# Side-chain swaps in a minibinder against a BrnT family toxin

The starting design was an 87-residue minibinder that laid two helices against a bacterial toxin of the BrnT family. All structures here were computed, and every statement about binding rests on a prediction of interface quality, not on a measurement.

Target sequence: MDFEWDNDKQESNLQKHGVDFLDAVRIFSNPVLEWVDNRKDYGEKRIMTIGYDDENYFIVVSTWRGKNRRVISAWKAGTDEKEKYHQYFS

Starting design: NEKFFYAALKLYIEVLAAARRRKDRKKLVKLFKKFRKEYRKLEKAGASDKELKKLAKKQMKKLRKKLKKYEKRNAASGGGGDDEDDQ

Here is the predicted structure of the unmutated complex.
């Protein structure tokens, strides 16, 4: 799996959410739970992913660009998302 | 203009997948964050493609050494993975 992202979006996400995309993509080295992001019409299919990176749980929003997963945003998962992850993988 | 960075990033993800120890994965991300900082600094300063390629190649050499080390360790241990210290 290959990743890409816009550097300006990475910088703004770090400022806004306190999460570095380099940290967030570590979740893909462990089992993840994914679903389609239907919160609004983005003009493209967006994927929400929750995973664990050995320290933290992250939510990652991404879209596919060919074989590359393009990371759009990331933030630390809240309690409800962590509970969903644990329930699924329990 | 991003192809050298993405080549290094692609290898970083491959090495990260091979790193079974949590402490090794933490060291990998620290190593790559240092590389990204240097790469973006040179890019903002107007560094040539040759300079950026050289920096990325240097990083990829470090990553390939780690990959070989982890693959050798994984073969010797019979494939068992764990977090070394999670308490």
């Amino acid at each position: 799996m290959d990743f890409e992202w816009d550097n300006d979006k990475q910088e703004s996400n770090l400022q806004k959410h306190g999460v570095d995309f380099l940290d967030a993509v570590r979740i893909f080295s462990n089992p993840v739970l994914e679903w389609v992001d239907n919160r609004k019409d983005y003009g493209e299919k967006r994927i929400m992913t929750i995973g664990y990176d050995d320290e933290n749980y992250f939510i990652v929003v991404s879209t596919w660009r060919g074989k590359n997963r393009r990371v759009i945003s990331a933030w630390k998962a809240g309690t409800d998302e962590k509970e969903k992850y644990h329930q699924y993988f329990s | 203009n991003e192809k050298f960075f993405y080549a290094a990033l692609k290898l970083y993800i491959e090495v990260l997948a091979a790193a079974r120890r949590r402490k090794d994965r933490k060291k990998l991300v620290k190593l790559f964050k240092k590389f990204r900082k240097e790469y973006r600094k040179l890019e903002k300063a107007g560094a040539s493609d040759k300079e950026l390629k050289k920096l990325a190649k240097k990083q990829m050499k470090k990553l390939r050494k780690k990959l070989k080390k982890y693959e050798k360790r994984n073969a010797a241990s019979g494939g068992g993975g764990d977090d070394e210290d999670d308490q």

On binder helix 1, Tyr6, Leu9, Lys10 and Ile13 lay along the target's first strand and the adjoining Trp5, while Leu16 met target Arg26. On helix 2, Val29 and Phe32 covered target Leu22, and Arg25, Lys26, Lys33 and Arg36 formed salt bridges with target Asp54, Glu55, Asp23 and Asp20, respectively.

Each step made one swap in the baseline, meaning the best design so far, and only a swap that improved on it was carried forward.

## Step 1: R25H

Predicted affinity decreased with R25H, on helix 2. Arg25 had formed a salt bridge with Asp54 in a target loop, and the histidine variant could not be placed reliably on the target. Histidine is shorter and mostly neutral, so it probably could not maintain that pairing.

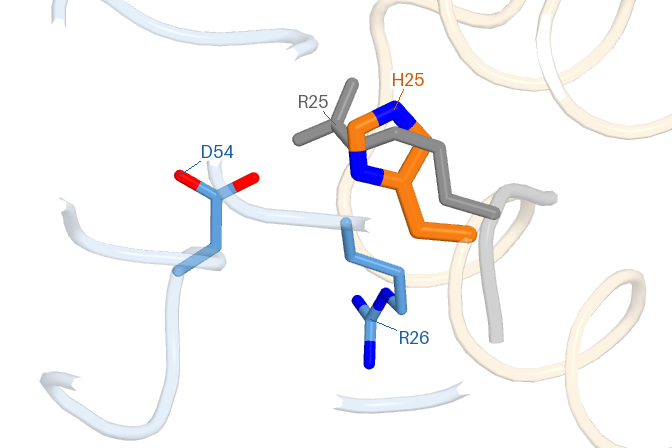
R25H beside target Arg26 and Asp54, with the old side chain in gray, the new one in orange and target residues in blue. Each close-up shows one of several predicted models, with close polar atoms joined by dashes; the text counts only contacts that most of the models share.

## Step 2: R36M

R36M, further along helix 2, lowered predicted affinity. The arginine had paired with target Asp20 while resting against Leu22; with methionine, the binding mode became uncertain. Methionine offers a long nonpolar chain but no charge, which suggests that the salt bridge mattered.

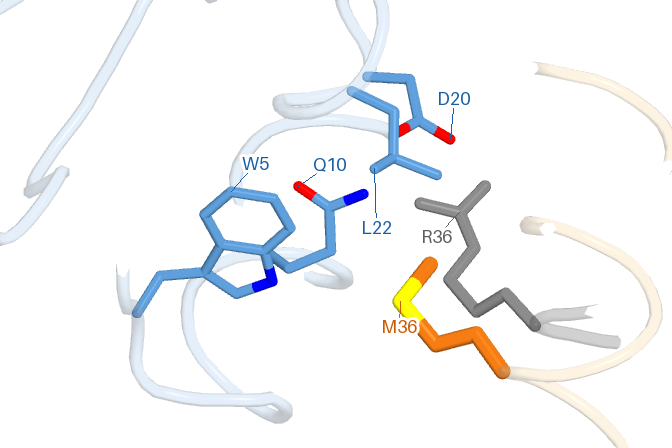
R36M with target Trp5, Gln10, Asp20 and Leu22.

## Step 3: L9V

The helix 1 swap L9V left predicted affinity about the same. Leucine had touched target Phe3 and Trp5, whereas valine reached only Trp5, which binder Tyr6 now also leaned against. A smaller aliphatic residue seemed tolerable, but the baseline kept Leu9.

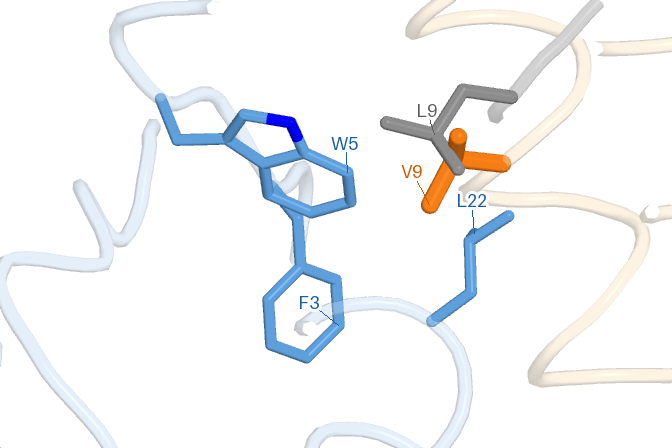
L9V near target Phe3, Trp5 and Leu22.

## Step 4: V29R

With V29R on helix 2, predicted affinity decreased. Valine had sat against Leu22 and Arg26 on a target helix, and no dependable complex emerged for the variant. A long, positive side chain was plausibly a poor neighbor for both the nonpolar leucine and the target's own arginine.

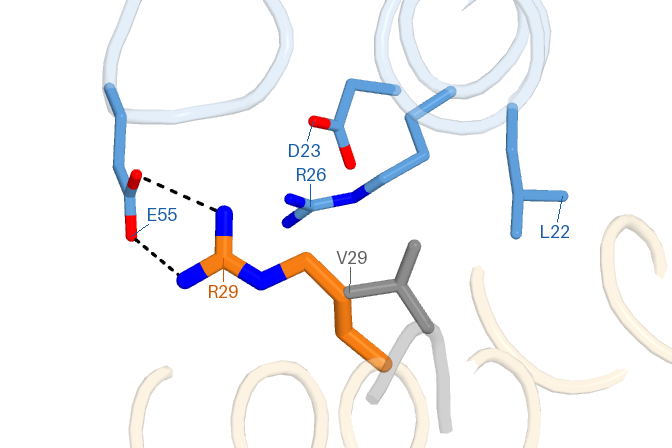
V29R among target Leu22, Asp23, Arg26 and Glu55.

## Step 5: A17L

Predicted affinity was essentially unchanged by A17L on helix 1. Alanine had only grazed target Ser29, and leucine made fuller contact with it. Extra nonpolar surface against a small polar residue apparently offered little, and Ala17 stayed.

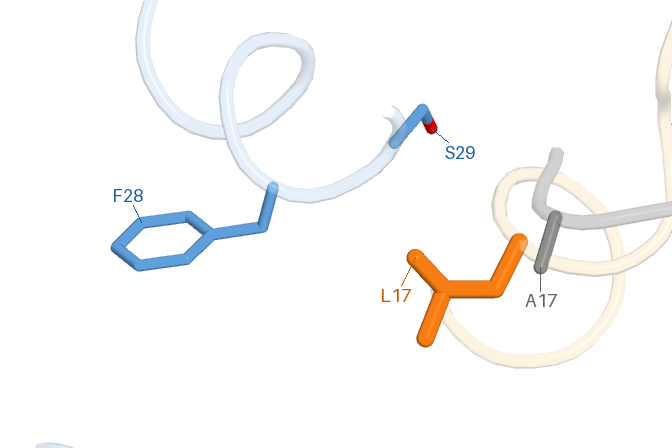
A17L next to target Phe28 and Ser29.

## Step 6: L9W

L9W brought a decrease in predicted affinity. Where leucine had fitted against target Phe3 and Trp5, tryptophan left the binder without a well-defined position. Its double ring may have been too bulky for the space beside those aromatic residues.

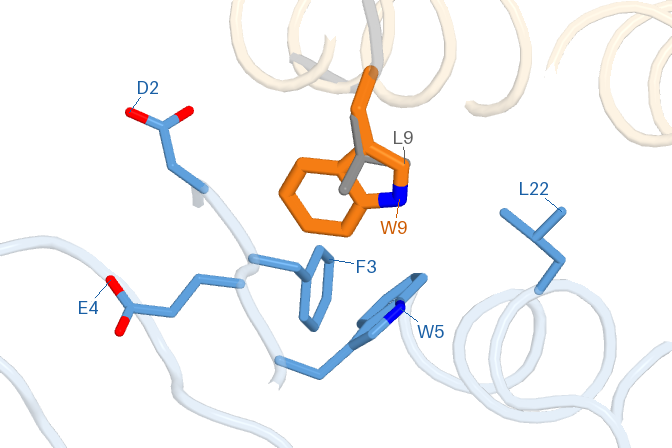
L9W laid onto the baseline's pose, with target Asp2, Phe3, Glu4, Trp5 and Leu22.

## Step 7: K10L

On helix 1, K10L decreased predicted affinity. Lys10 had lain against Asp2 of the target strand and formed a salt bridge with it; the variant's placement was uncertain. Leucine can make no polar interaction through its side chain, a likely drawback beside an aspartate and a strand backbone.

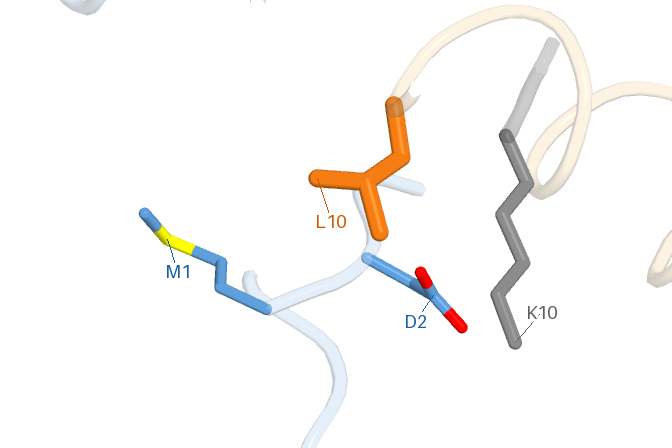
K10L beside target Met1 and Asp2.

## Step 8: Y6V

Predicted affinity fell after Y6V, near the start of helix 1. Tyrosine had rested on target Glu4 and hydrogen-bonded to the backbone of Trp5. The variant gave no trustworthy arrangement, perhaps because valine was too short to cover the surface that the ring had occupied.

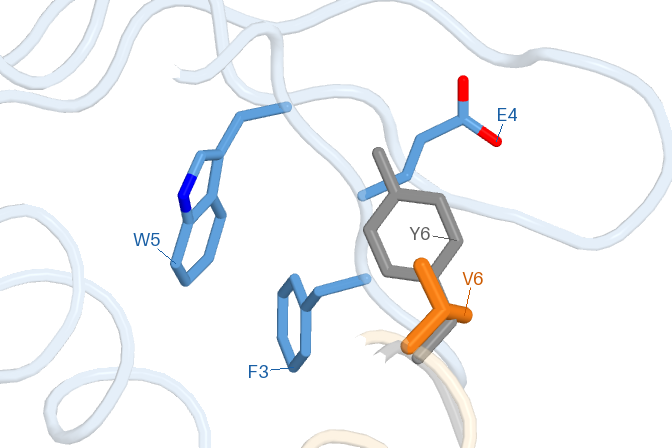
Y6V with target Phe3, Glu4 and Trp5.

## Step 9: Y6F

Predicted affinity increased greatly with Y6F, which became the baseline. Phenylalanine gave up the hydrogen bond to the target backbone but lay against both Glu4 and Trp5. The ring therefore seemed to be the useful part, and losing the hydroxyl may have let it settle better without burying a polar group.

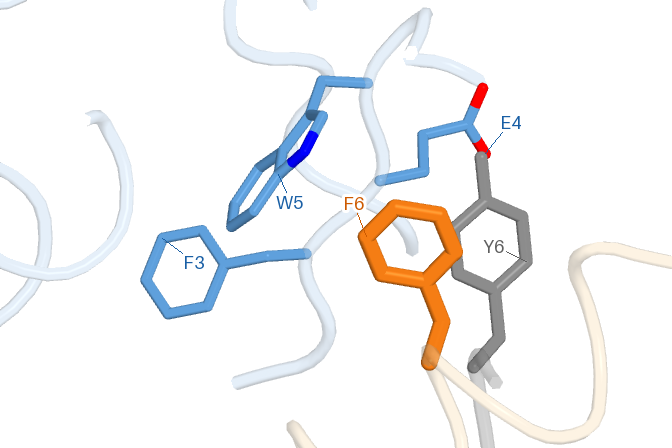
Y6F with target Phe3, Glu4 and Trp5.

## Step 10: K33L

Against the baseline now carrying Phe6, K33L decreased predicted affinity sharply. Lys33 on helix 2 had formed a salt bridge with target Asp23, and the leucine variant could not be positioned with confidence. The swap probably left that acidic residue facing a nonpolar group in place of a countercharge.

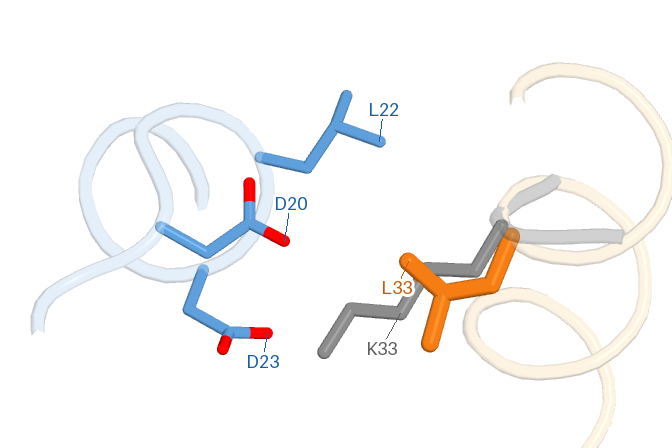
K33L laid onto the baseline's pose, with target Asp20, Leu22 and Asp23.

## Step 11: L16Y

L16Y on helix 1 caused a large decrease in predicted affinity. Leucine had leaned on target Arg26, whose side chain has a nonpolar stem. With tyrosine the model of the complex was unreliable, possibly because a longer, rigid ring could not fit there.

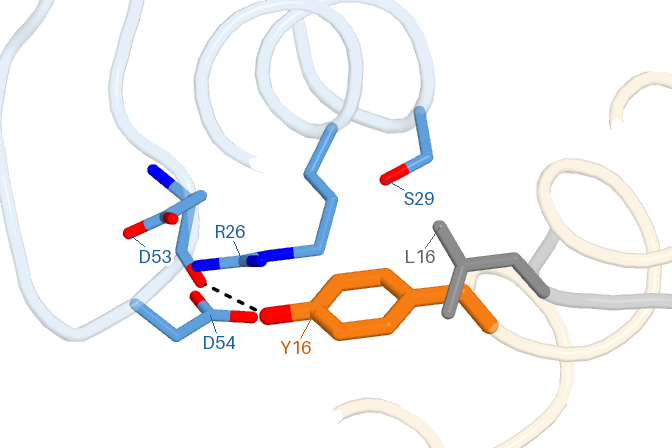
L16Y near target Arg26, Ser29, Asp53 and Asp54.

## Step 12: L9F

Predicted affinity dropped steeply with L9F. In this baseline Leu9 touched only target Trp5, while phenylalanine also reached Phe3, Leu22 and Val25.

Elsewhere, binder Ile13 lost target Phe3 and binder Arg22 no longer rested on target Asp54. Binder Arg25 lost its salt bridge to Asp54 and came near the like-charged target Arg26, although binder Lys33 gained a bridge to target Asp20. The larger ring seems to have won local contact at the expense of the wider fit.

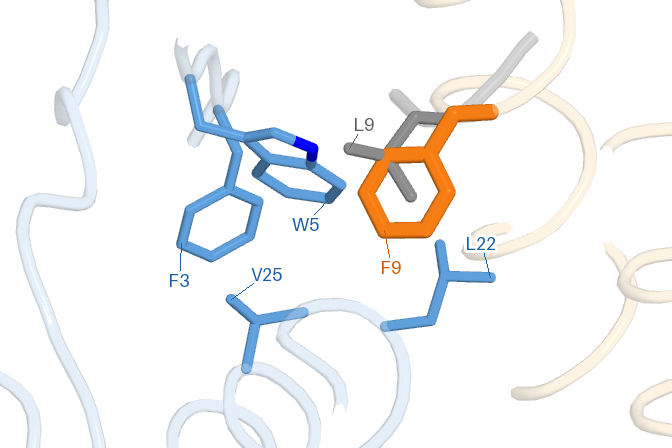
L9F among target Phe3, Trp5, Leu22 and Val25.

## Step 13: F6K

F6K greatly decreased predicted affinity. Phenylalanine had covered target Glu4 and Trp5, whereas lysine made no lasting contact with the target, despite the nearby glutamate. A flexible charged chain appeared to be no substitute for a flat ring.

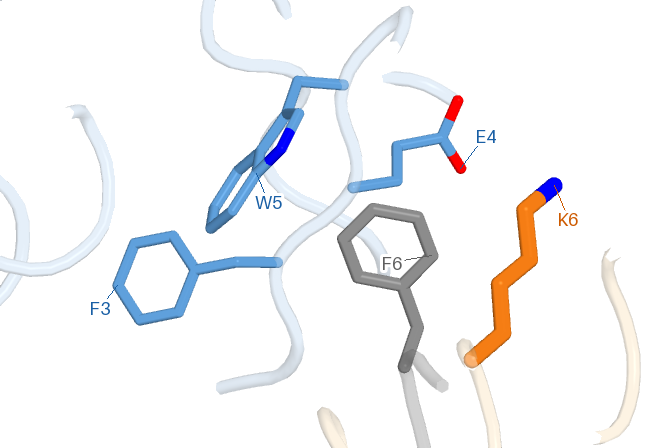
F6K with target Phe3, Glu4 and Trp5.

## Step 14: L16A

A large decrease in predicted affinity followed L16A. Alanine was probably too short to preserve leucine's contact with target Arg26, and no clear binding mode was found. Together with L16Y, this suggested a need for a medium-sized aliphatic side chain.

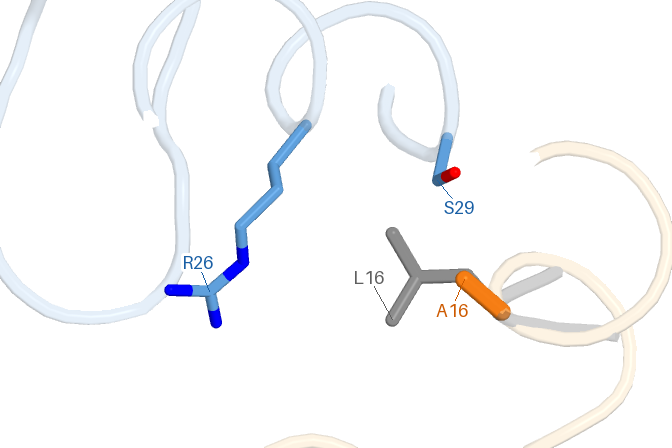
L16A laid onto the baseline's pose, with target Arg26 and Ser29.

## Step 15: F32V

With F32V on helix 2, predicted affinity decreased markedly. Valine still touched target Leu22, as phenylalanine had, but the binder shifted and its Arg22 no longer lay against target Asp54. The ring's bulk may have helped to set how the helix sat.

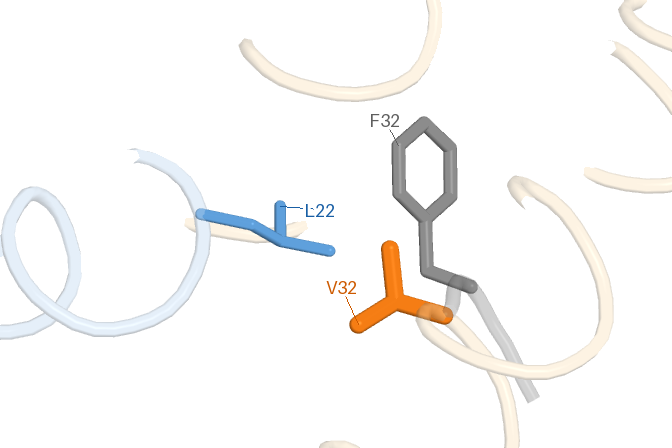
F32V beside target Leu22.

## Step 16: I13W

I13W on helix 1 lowered predicted affinity by a wide margin. Isoleucine had contacted target Phe3; tryptophan kept that contact and added Val25, Arg26, Phe28 and Ser29. The contacts alone did not explain the decrease, though crowding is one possibility.

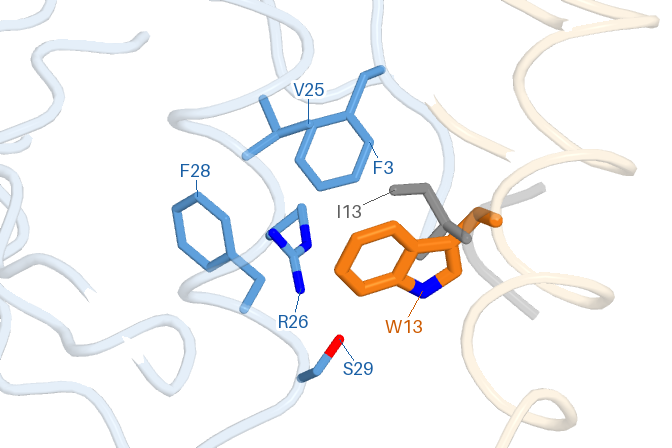
I13W among target Phe3, Val25, Arg26, Phe28 and Ser29.

## Step 17: I13Y

At the same position, I13Y produced a steep decrease in predicted affinity. Isoleucine's contact with target Phe3 gave way to a complex too uncertain to interpret. Both aromatic swaps pointed to a site better suited to a compact, branched side chain.

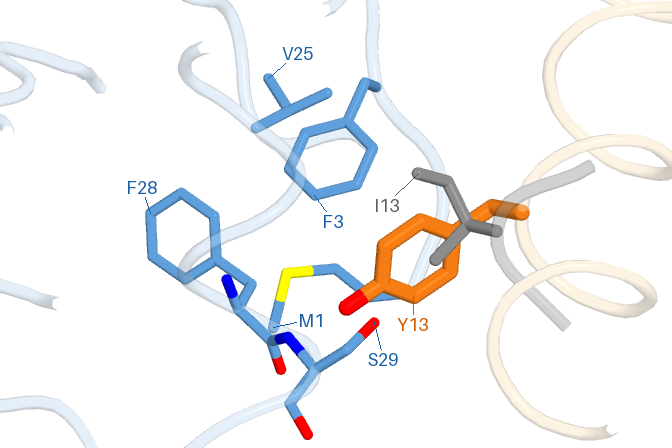
I13Y among target Met1, Phe3, Val25, Phe28 and Ser29.

## Step 18: K10S

K10S gave a large increase in predicted affinity and was carried forward. Serine lost lysine's salt bridge with target Asp2 but still touched that residue, and it hydrogen-bonded to the backbone of target Phe3. The gain came even though binder Lys33 now lay near the like-charged target Arg26. Given the K10L result, a short polar group able to reach the strand backbone was probably what helped.

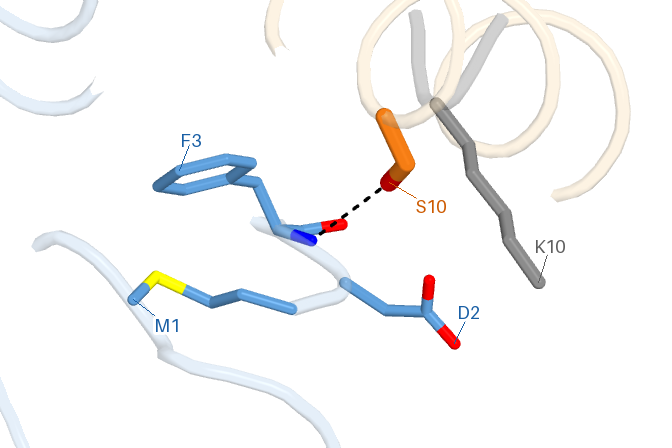
K10S beside target Met1, Asp2 and Phe3.

## The design with Y6F and K10S

The best design of the series carried Y6F and K10S, and its predicted affinity was far higher than that of the start.

Final design: NEKFFFAALSLYIEVLAAARRRKDRKKLVKLFKKFRKEYRKLEKAGASDKELKKLAKKQMKKLRKKLKKYEKRNAASGGGGDDEDDQ

Its interface was modelled with confidence. Binder Phe6 lay across target Phe3, Glu4 and Trp5, and binder Ile13 nestled among target Phe3, Val25, Phe28 and Ser29. Binder Glu2 hydrogen-bonded to target Asn7, while binder Arg25 hydrogen-bonded to target Ser29 and Asn30 as well as pairing with Asp54.

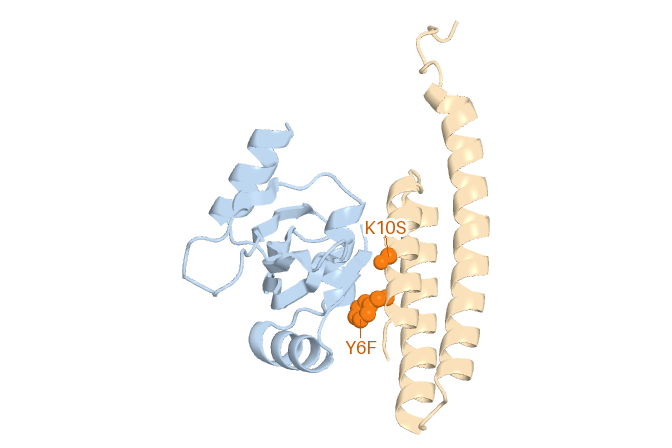
The whole final complex, with the target in pale blue, the binder in pale orange and the side chains changed by Y6F and K10S as orange spheres.

## What this target wants from a binder

Along the target's first strand, the predictions favored a plain aromatic ring at binder position 6 and a small hydrogen-bonding residue at position 10. For the nonpolar center, they favored moderate aliphatic side chains at binder positions 9, 13, 16 and 29, with phenylalanine at 32 against target Leu22. Around that center, they favored positive residues at binder positions 25, 33 and 36, facing target Asp54, Asp23 and Asp20. Position 17 accepted alanine or leucine.

The predictions disfavored aromatic bulk at binder positions 9, 13 and 16, loss of the ring at 6 or 32, alanine at 16, leucine at 10, arginine at 29 and removal of the charge at 25, 33 or 36. Side chains that matched the space and polarity of their site fared better than those that simply touched more of the target.